# Tuning a nanobody against an FR47-like protein

The target is an FR47-like protein from Chitinophaga.

Target sequence: MTQEQHLPLDNPAWHSLQTIQRYFAQGTETVQRYMSNVLPFMAYNTAEFSGLEGLQPWIDPAGESLFIIGELPALPKNWALESELVCAQMISTNTPATPTHNEEVIQLTEADKKEMVDFVNEGQPGYFKEDTPSLGNYYGIRKNGKLVALAGQRMKLPGYTEVSAVITHPDYRGKGFAQLLTTVVCRDIYAAGDVPFLHVVSNNRTAIGVYEKAGFEIRREISFWKIKAV

Starting nanobody, numbered sequentially along the chain: QVQLVESGGGLVQPGGSLRLSCAASGFTFSGVAMNWYRQVPGQGLEWVTSINARGNTYYADSVKGRFTVSRDNPKSTVSLQMNSLKPEDTGVYYCMAFERDKGGTEHWGQGTQVTVSS

Backbone model:
């Protein structure tokens, strides 16, 4: 009982902000957030929680919602819980096979940033910020010059990189684009020496099935807690 | 059997330099990210730097610009060049590899002592 019971993936944003993604971190030694133009996530050291006051200089004075992934702390009076999203945290168990090359997959760049933000927010509004693409590599599929599917990387910590923003335009669903792009992102993550992981709403059986075909297995349930400074 | 063995620690004066090495065996080194951590007296374990399989490097704020991590895949070694050393760099330095097979296992070396003192 000396090792593998406690994985950093129980507190992934904290470990990302302490290590690989430290550049994006704002806060104190015990409580931190990503820059507001990057991600609306915060995290804290669960062994040493000392409150949320350390975030105050980086919170929008008009109010701002943030997500905590994992354990919800005791909230002070000036913060309110808005919602809980229960997710399946899934982890890749082996490198997926090279997909059929019937579709051209491109790596998206800085020049594509505005288009990516617009595309993701049409499908999943509110969380993909202007500089979210700076967190990792993004890949997409274009049809007639238009972005119709994408997937990319989000949190990074030693040993792990998160697959995120797996989105297909409604008119192009059912064509295997999500599985293809997830596979491409996973192969990129493995080539960097990390294990891919992801989060998906726990009752979304269709999405879970897609990720299982891409080589993921459920590791645990984990909650995204939405909180708001009031 | 995975083994990580650190070497190159020692006593150095402030402003001096040391080069740490970590020899790895028992896994495919070229496909694994490598990490350095340190245990500072009276404090917890602190992440220092990482280098991924593609050679991208990441540094803690306290060492950025002074430390350089590198890897030599043919020799299965990761190195940490430490320049402009300060007393607060004193500690036991560990290398760590995350073995992604079998659900991801952390492998740690035994550590090497670095002492920065006048």
């Amino acid at each position: 009982m000396t090792q593998e019971q406690h994985l950093p993936l129980d507190n992934p944003a904290w470990h990302s902000l302490q290590t690989i993604q430290r550049y994006f971190a704002q806060g104190t030694e015990t409580v931190q957030r990503y820059m507001s133009n990057v991600l609306p996530f915060m995290a804290y050291n669960t062994a040493e929680f000392s409150g949320l006051e350390g975030l105050q200089p980086w919170i929008d004075p008009a109010g701002e919602s943030l997500f905590i992934i994992g354990e919800l702390p005791a909230l002070p009076k000036n913060w309110a819980l808005e919602s809980e999203l229960v997710c399946a945290q899934m982890i890749s168990t082996n490198t997926p096979a090279t997909p059929t090359h019937n579709e051209e997959v491109i790596q998206l760049t800085e020049a594509d940033k505005k288009e990516m933000v617009d595309f993701v927010n049409e499908g999943q509004p509110g969380y993909f910020k202007e500089d979210t693409p700076s967190l990792g590599n993004y890949y997409g599929i274009r049809k007639n010059g238009k972005l119709v599917a994408l997937a990319g990387q989000r949190m990074k910590l030693p040993g792990y990189t998160e697959v995120s923003a797996v989105i297909t335009h409604p008119d192009y669903r059912g064509k295997g684009f999500a599985q293809l792009l997830t596979t491409v992102v996973c192969r990129d993550i493995y080539a960097a020496g990390d294990v891919p992981f992801l989060h998906v709403v726990s009752n979304n059986r269709t999405a879970i099935g897609v990720y299982e075909k891409a080589g993921f297995e459920i590791r645990r349930e984990i909650s995204f807690w939405k909180i708001k400074a009031v | 059997q995975v083994q990580l063995v650190e070497s190159g620690g020692g006593l150095v004066q402030p402003g001096g330099s040391l080069r740490l090495s970590c020899a790895a065996s028992g896994f495919t080194f070229s496909g694994v990210a490598m990490n350095w951590y340190r245990q500072v007296p009276g404090q917890g374990l602190e992440w220092v730097t990482s280098i991924n399989a593609r050679g991208n490097t990441y540094y803690a704020d306290s060492v950025k610009g002074r430390f350089t991590v590198s890897r030599d895949n043919p020799k299965s070694t990761v190195s940490l060049q430490m320049n402009s050393l300060k007393p607060e760099d004193t500690g036991v330095y560990y290398c760590m590899a995350f073995e992604r097979d079998k659900g991801g296992t952390e492998h740690w070396g035994q550590g090497t002592q670095v002492t920065v003192s006048s």

All structures and effects described here are computed predictions, and real binding may differ.

## CDR1

Q: Does swapping G to D at position 31 of the nanobody reduce binding to the target?

A: Yes, predicted binding drops sharply. The glycine grazes target G193, and the aspartate adds only a faint touch on target Y190. These contacts do little to explain the loss. The starting design remains the incumbent, the best so far and the basis for the next variant.

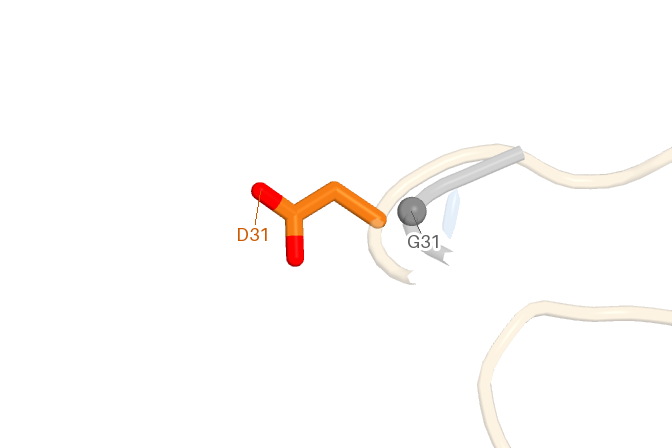
G to D at position 31, with the old side chain gray and the new one orange; target residues, blue in close-ups, are too distant to appear here. Dashes in these pictures mark polar contacts in a single prediction; the description keeps to bonds found in a majority of the models.

## CDR2 near target D188 and I20

Q: Real talk, is R to V at position 54 bad news for binding?

A: Yes, modelled binding suffers badly. The arginine forms a salt bridge with target D188, hydrogen-bonds to its backbone and rests against target A191. Valine's short, uncharged side chain can supply neither polar interaction, which may be why the variant has no reliable placement on the target.

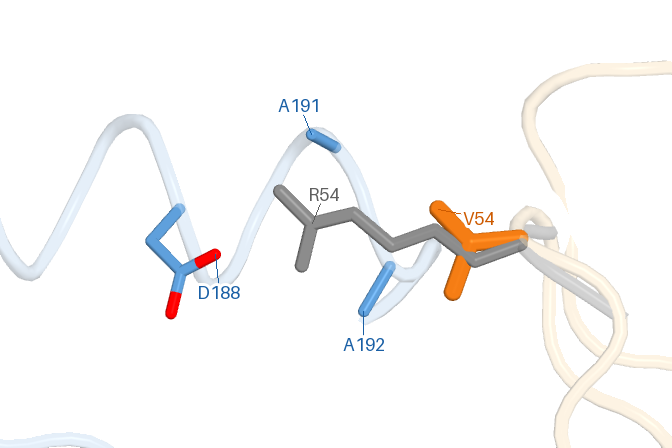
R to V at position 54, overlaid on the incumbent's pose beside target D188, A191 and A192.

Q: Does the variant with Y to Q at position 58 bind less or more avidly than the incumbent?

A: Far less avidly, the prediction says. The tyrosine lies against target I20, and with glutamine the binding pose is uncertain. A broad aromatic ring probably covers that greasy side chain better than a flexible amide does.

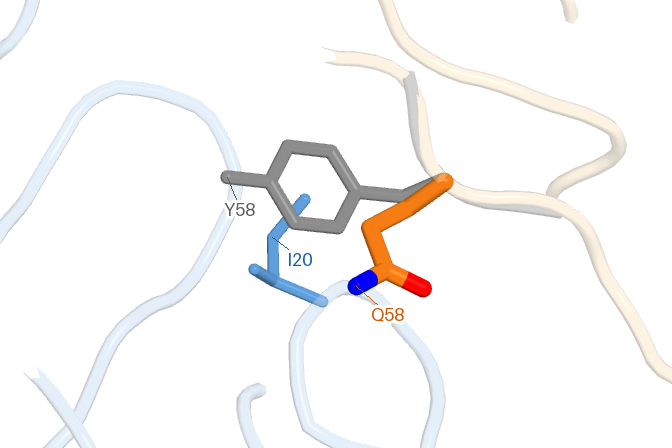
Y to Q at position 58, overlaid on the incumbent's pose beside target I20.

Q: Does R to G at position 54 weaken binding?

A: Yes, expected binding falls steeply. Glycine removes the side chain that engages target D188 and A191, and no dependable pose emerges. Together with valine, this suggests that arginine's reach and positive charge matter here.

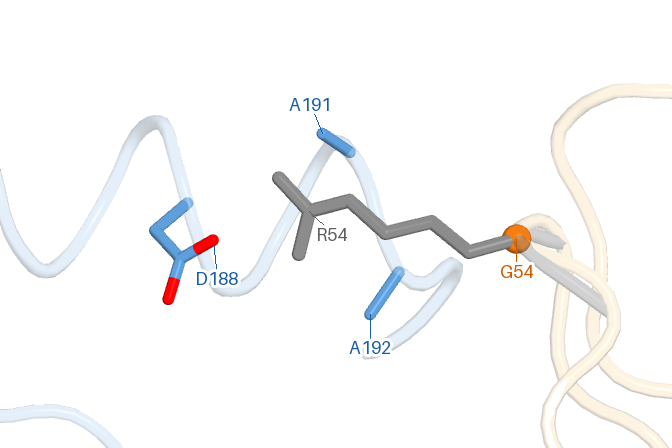
R to G at position 54, overlaid on the incumbent's pose near target D188, A191 and A192.

## The CDR3 loop

Q: Is R to G at position 100 bad news for binding?

A: Yes, predicted binding suffers. The arginine leans on target Y190 and hydrogen-bonds to its backbone, whereas glycine only skims target Y190, D194 and V195. Leaving this patch largely uncovered is the likely cost.

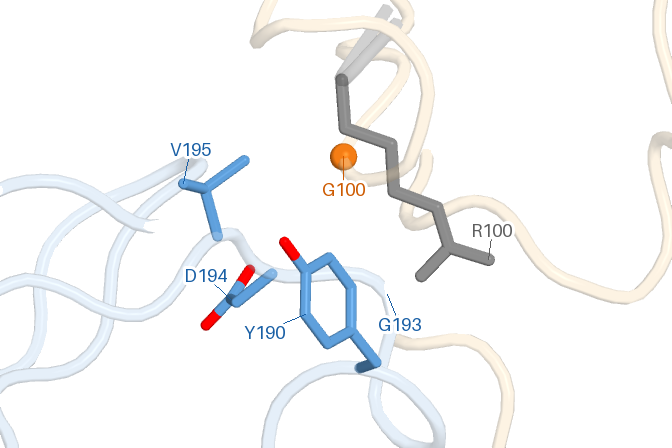
R to G at position 100, with target Y190, G193, D194 and V195.

Q: With T to A at position 105, does the nanobody bind less or more avidly?

A: Much less avidly, as modelled. The threonine has no consistent contact with the target, yet the alanine variant cannot be placed with confidence. The contacts offer no explanation, though the threonine might help shape the loop.

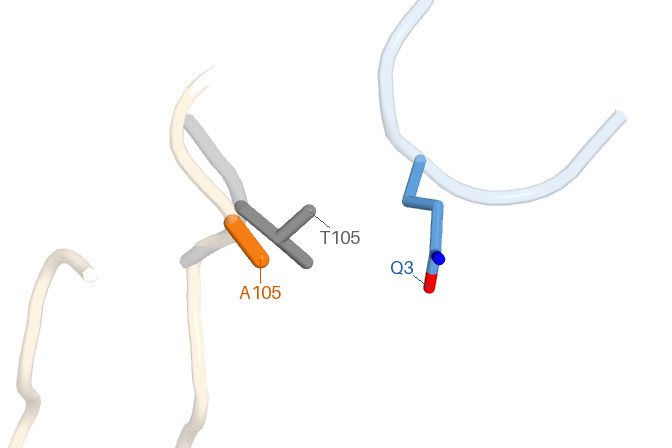
T to A at position 105, overlaid on the incumbent's pose near target Q3.

## CDR2 around target A192 and P158

Q: Does A to I at position 53 reduce binding?

A: Yes, the computed loss is large. The alanine nestles against target A192, and their backbones share a hydrogen bond. Bulky isoleucine may prevent such a close approach, though its own pose is too uncertain to show that.

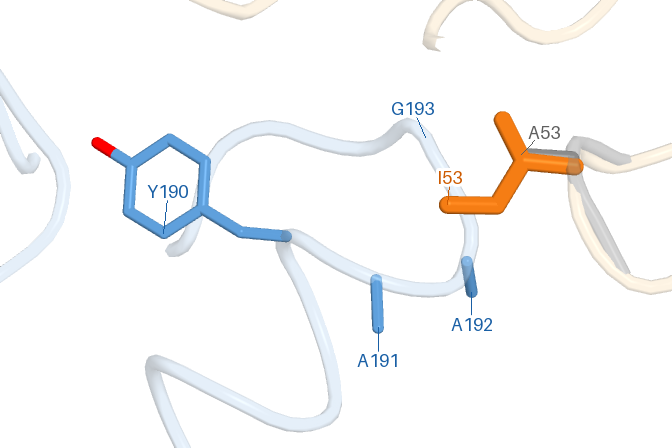
A to I at position 53, overlaid on the incumbent's pose beside target Y190, A191, A192 and G193.

Q: Honestly, does N to R at position 52 spell trouble?

A: Yes, binding is predicted to weaken. The asparagine sits against target A192. Arginine trades that for a salt bridge with target D194, but also approaches the positive charge of target K156. Elsewhere, nanobody A33 gains packing with target G193, and nanobody K102 forms a backbone hydrogen bond with target T93. Repulsion and the lost packing may outweigh these additions.

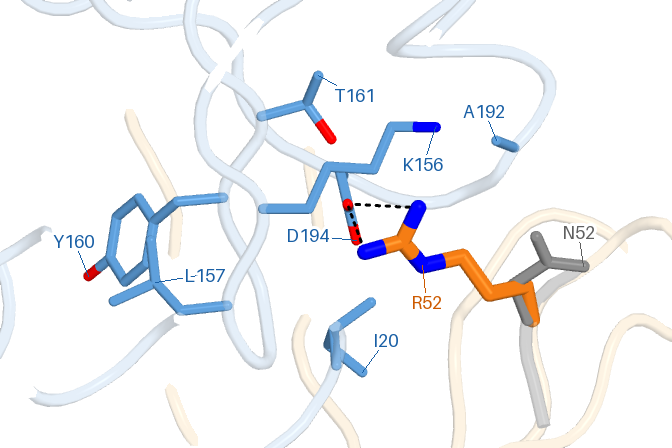
N to R at position 52, with target I20, K156, L157, Y160, T161, A192 and D194.

Q: Does A to G at position 53 make binding less or more avid?

A: Far less avid in the prediction, which yields no trustworthy pose. Glycine could in principle keep the backbone bond to target A192, but it lacks alanine's methyl group. Less packing and a floppier loop are plausible causes.

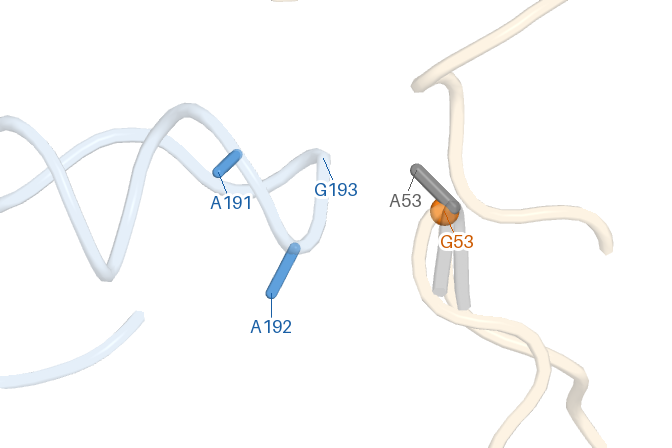
A to G at position 53, overlaid on the incumbent's pose beside target A191, A192 and G193.

Q: Does S to R at position 50 reduce binding?

A: Yes, modelled binding plunges. The small serine just brushes target I20 and P158, while the arginine variant finds no convincing pose. A long, charged side chain may fit poorly beside these nonpolar residues.

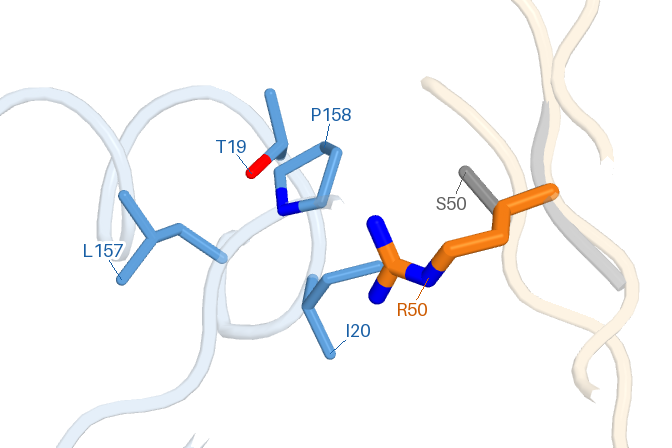
S to R at position 50, overlaid on the incumbent's pose near target T19, I20, L157 and P158.

Q: Real talk, is N to G at position 52 bad news?

A: Yes, expected binding suffers greatly, and the pose is unresolved. Glycine has no side chain to replace asparagine's against target A192. Since arginine also loses, a modestly sized residue seems to suit this spot.

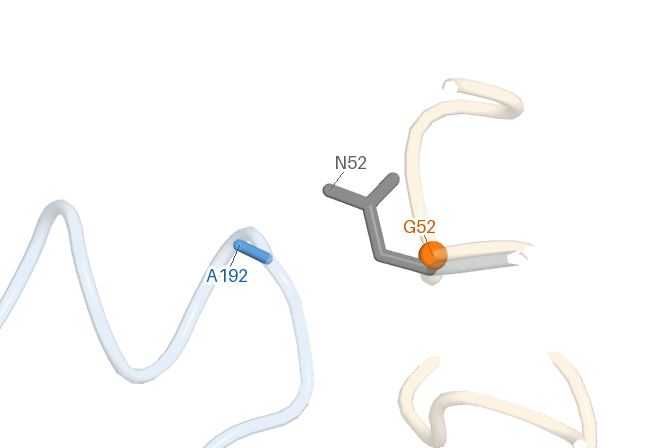
N to G at position 52, overlaid on the incumbent's pose beside target A192.

## CDR3 near target Y190 and H6

Q: Does the variant with R to F at position 100 bind less or more avidly than the incumbent?

A: Much less avidly, by prediction. Phenylalanine presses against target Y190 and V195 but gives up arginine's hydrogen bond to the Y190 backbone. A wholly nonpolar ring may be a poor neighbour for the backbone's polar groups.

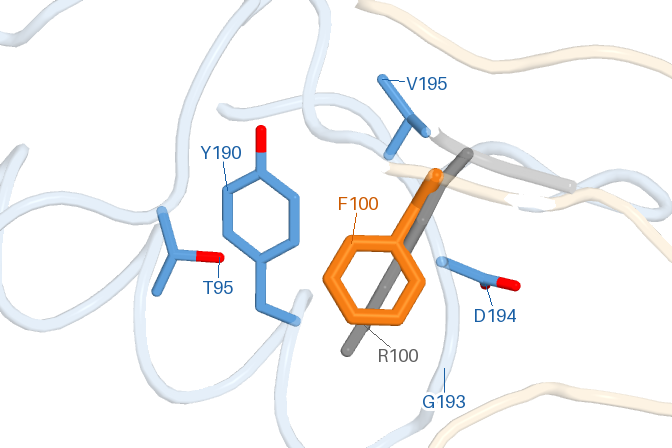
R to F at position 100, with target T95, Y190, G193, D194 and V195.

Q: Does R to H at position 100 reduce binding?

A: No, it increases predicted binding, and this variant becomes the incumbent. Histidine keeps the packing against target Y190 and adds target G193. It too loses arginine's hydrogen bond, so that loss alone cannot explain phenylalanine's result. A smaller, polar ring appears to fit this patch better.

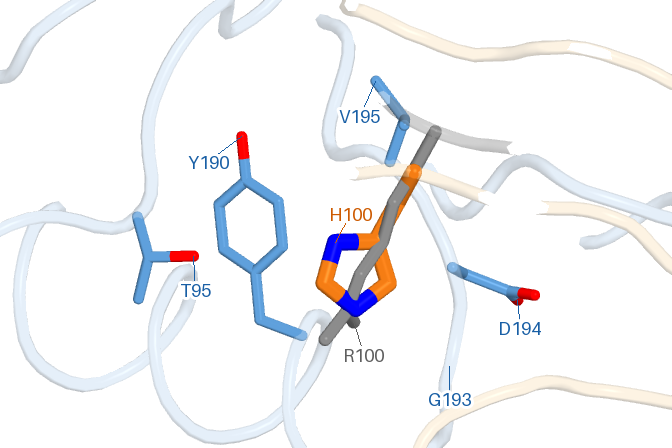
R to H at position 100, with target T95, Y190, G193, D194 and V195.

Q: Is G to F at position 103 bad news for binding?

A: Yes, computed binding falls far below the new incumbent's. The backbone hydrogen bond to target H6 survives, and the ring adds packing there. Meanwhile, nanobody F98 gains contact with target P158 and loses target V195. That rearrangement, or the loss of glycine's flexibility, may cost more than the ring brings.

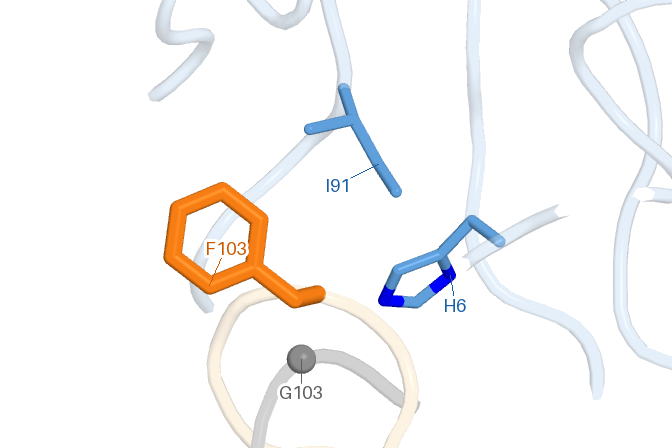
G to F at position 103, with target H6 and I91.

## Along the CDR2 and CDR3 loops

Q: With A to V at position 53, is binding less or more avid?

A: Far less avid, as predicted, with no secure pose. Even this modest enlargement may disrupt alanine's packing and backbone bond with target A192. Isoleucine, glycine and valine all lose heavily, suggesting a narrow size preference.

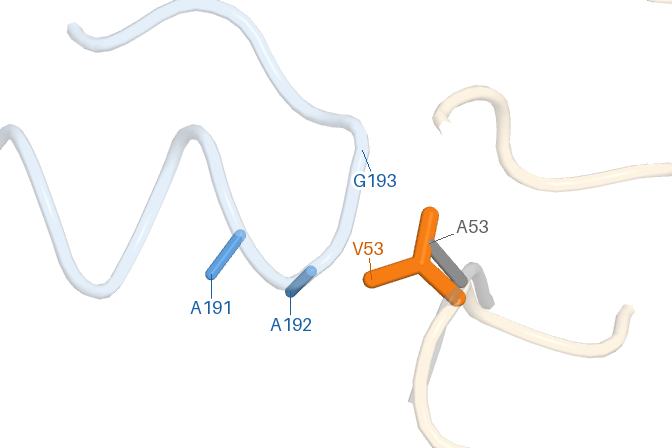
A to V at position 53, overlaid on the incumbent's pose beside target A191, A192 and G193.

Q: Does G to T at position 104 weaken binding?

A: Yes, by a wide predicted margin. The residue's backbone hydrogen bond moves from target Q5 to target N45, and the nanobody changes position. Nanobody R54, F98 and H100 lose their packing against target A191, V195 and G193, respectively. Branched threonine may force a loop shape that unsettles the wider interface.

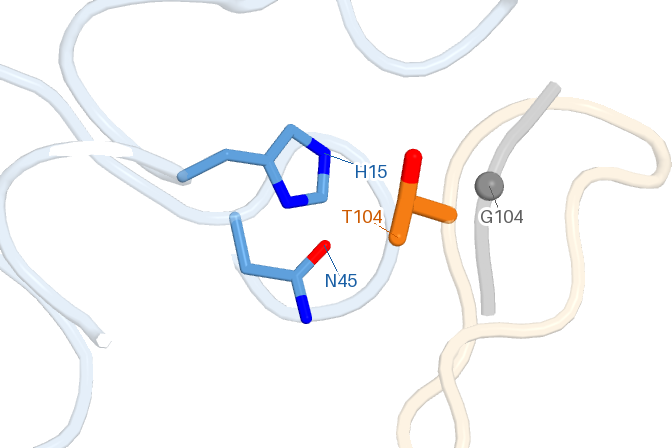
G to T at position 104, with the incumbent overlaid on the new pose near target H15 and N45.

Q: Real talk, is N to E at position 56 bad news for binding?

A: No, good news: predicted binding rises, and the swap is kept. Neither residue holds a lasting contact with the target, so the contacts leave the gain unexplained. The added negative charge might act at a distance or influence the CDR2 loop.

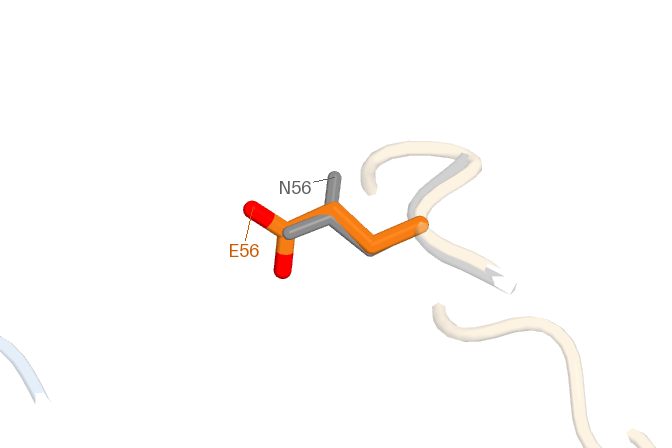
N to E at position 56, with no target residue near enough to show.

## What this target wants

The best design carries R to H at position 100 and N to E at position 56. It is predicted to bind far better than the start, with a confidently modelled interface.

Final sequence: QVQLVESGGGLVQPGGSLRLSCAASGFTFSGVAMNWYRQVPGQGLEWVTSINARGETYYADSVKGRFTVSRDNPKSTVSLQMNSLKPEDTGVYYCMAFEHDKGGTEHWGQGTQVTVSS

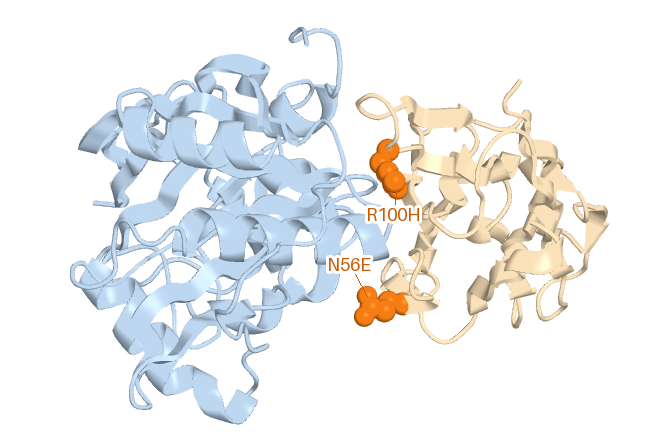
The final complex, with the target pale blue, the nanobody pale orange and the changed side chains as orange spheres.

The predictions favor a close fit along target residues 188 to 195. In the nanobody's CDR2, that means compact N52 and small A53 against target A192, with long, positive R54 reaching target D188. In CDR3, aromatic F98 covers target G159, Y160 and V195, while the polar ring of H100 meets target Y190, G193 and V195.

At a second patch, the nanobody's aromatic Y58 and W47 lie against target I20 and T19, respectively, and its acidic D61 pairs with target R22. Nanobody W47, D61 and F98 are never swapped, so their importance is inferred from contacts alone.

On the nanobody, the predictions also favor glutamate at 56, serine at 50, threonine at 105 and glycines at 103 and 104. They argue against stripping positions 52, 53, 54 or 100 down to glycine, adding bulk at 50 or 53, and placing arginine at 52 or phenylalanine at 100. A new salt bridge or extra packing can still accompany weaker predicted binding, so weigh each gain against what it displaces.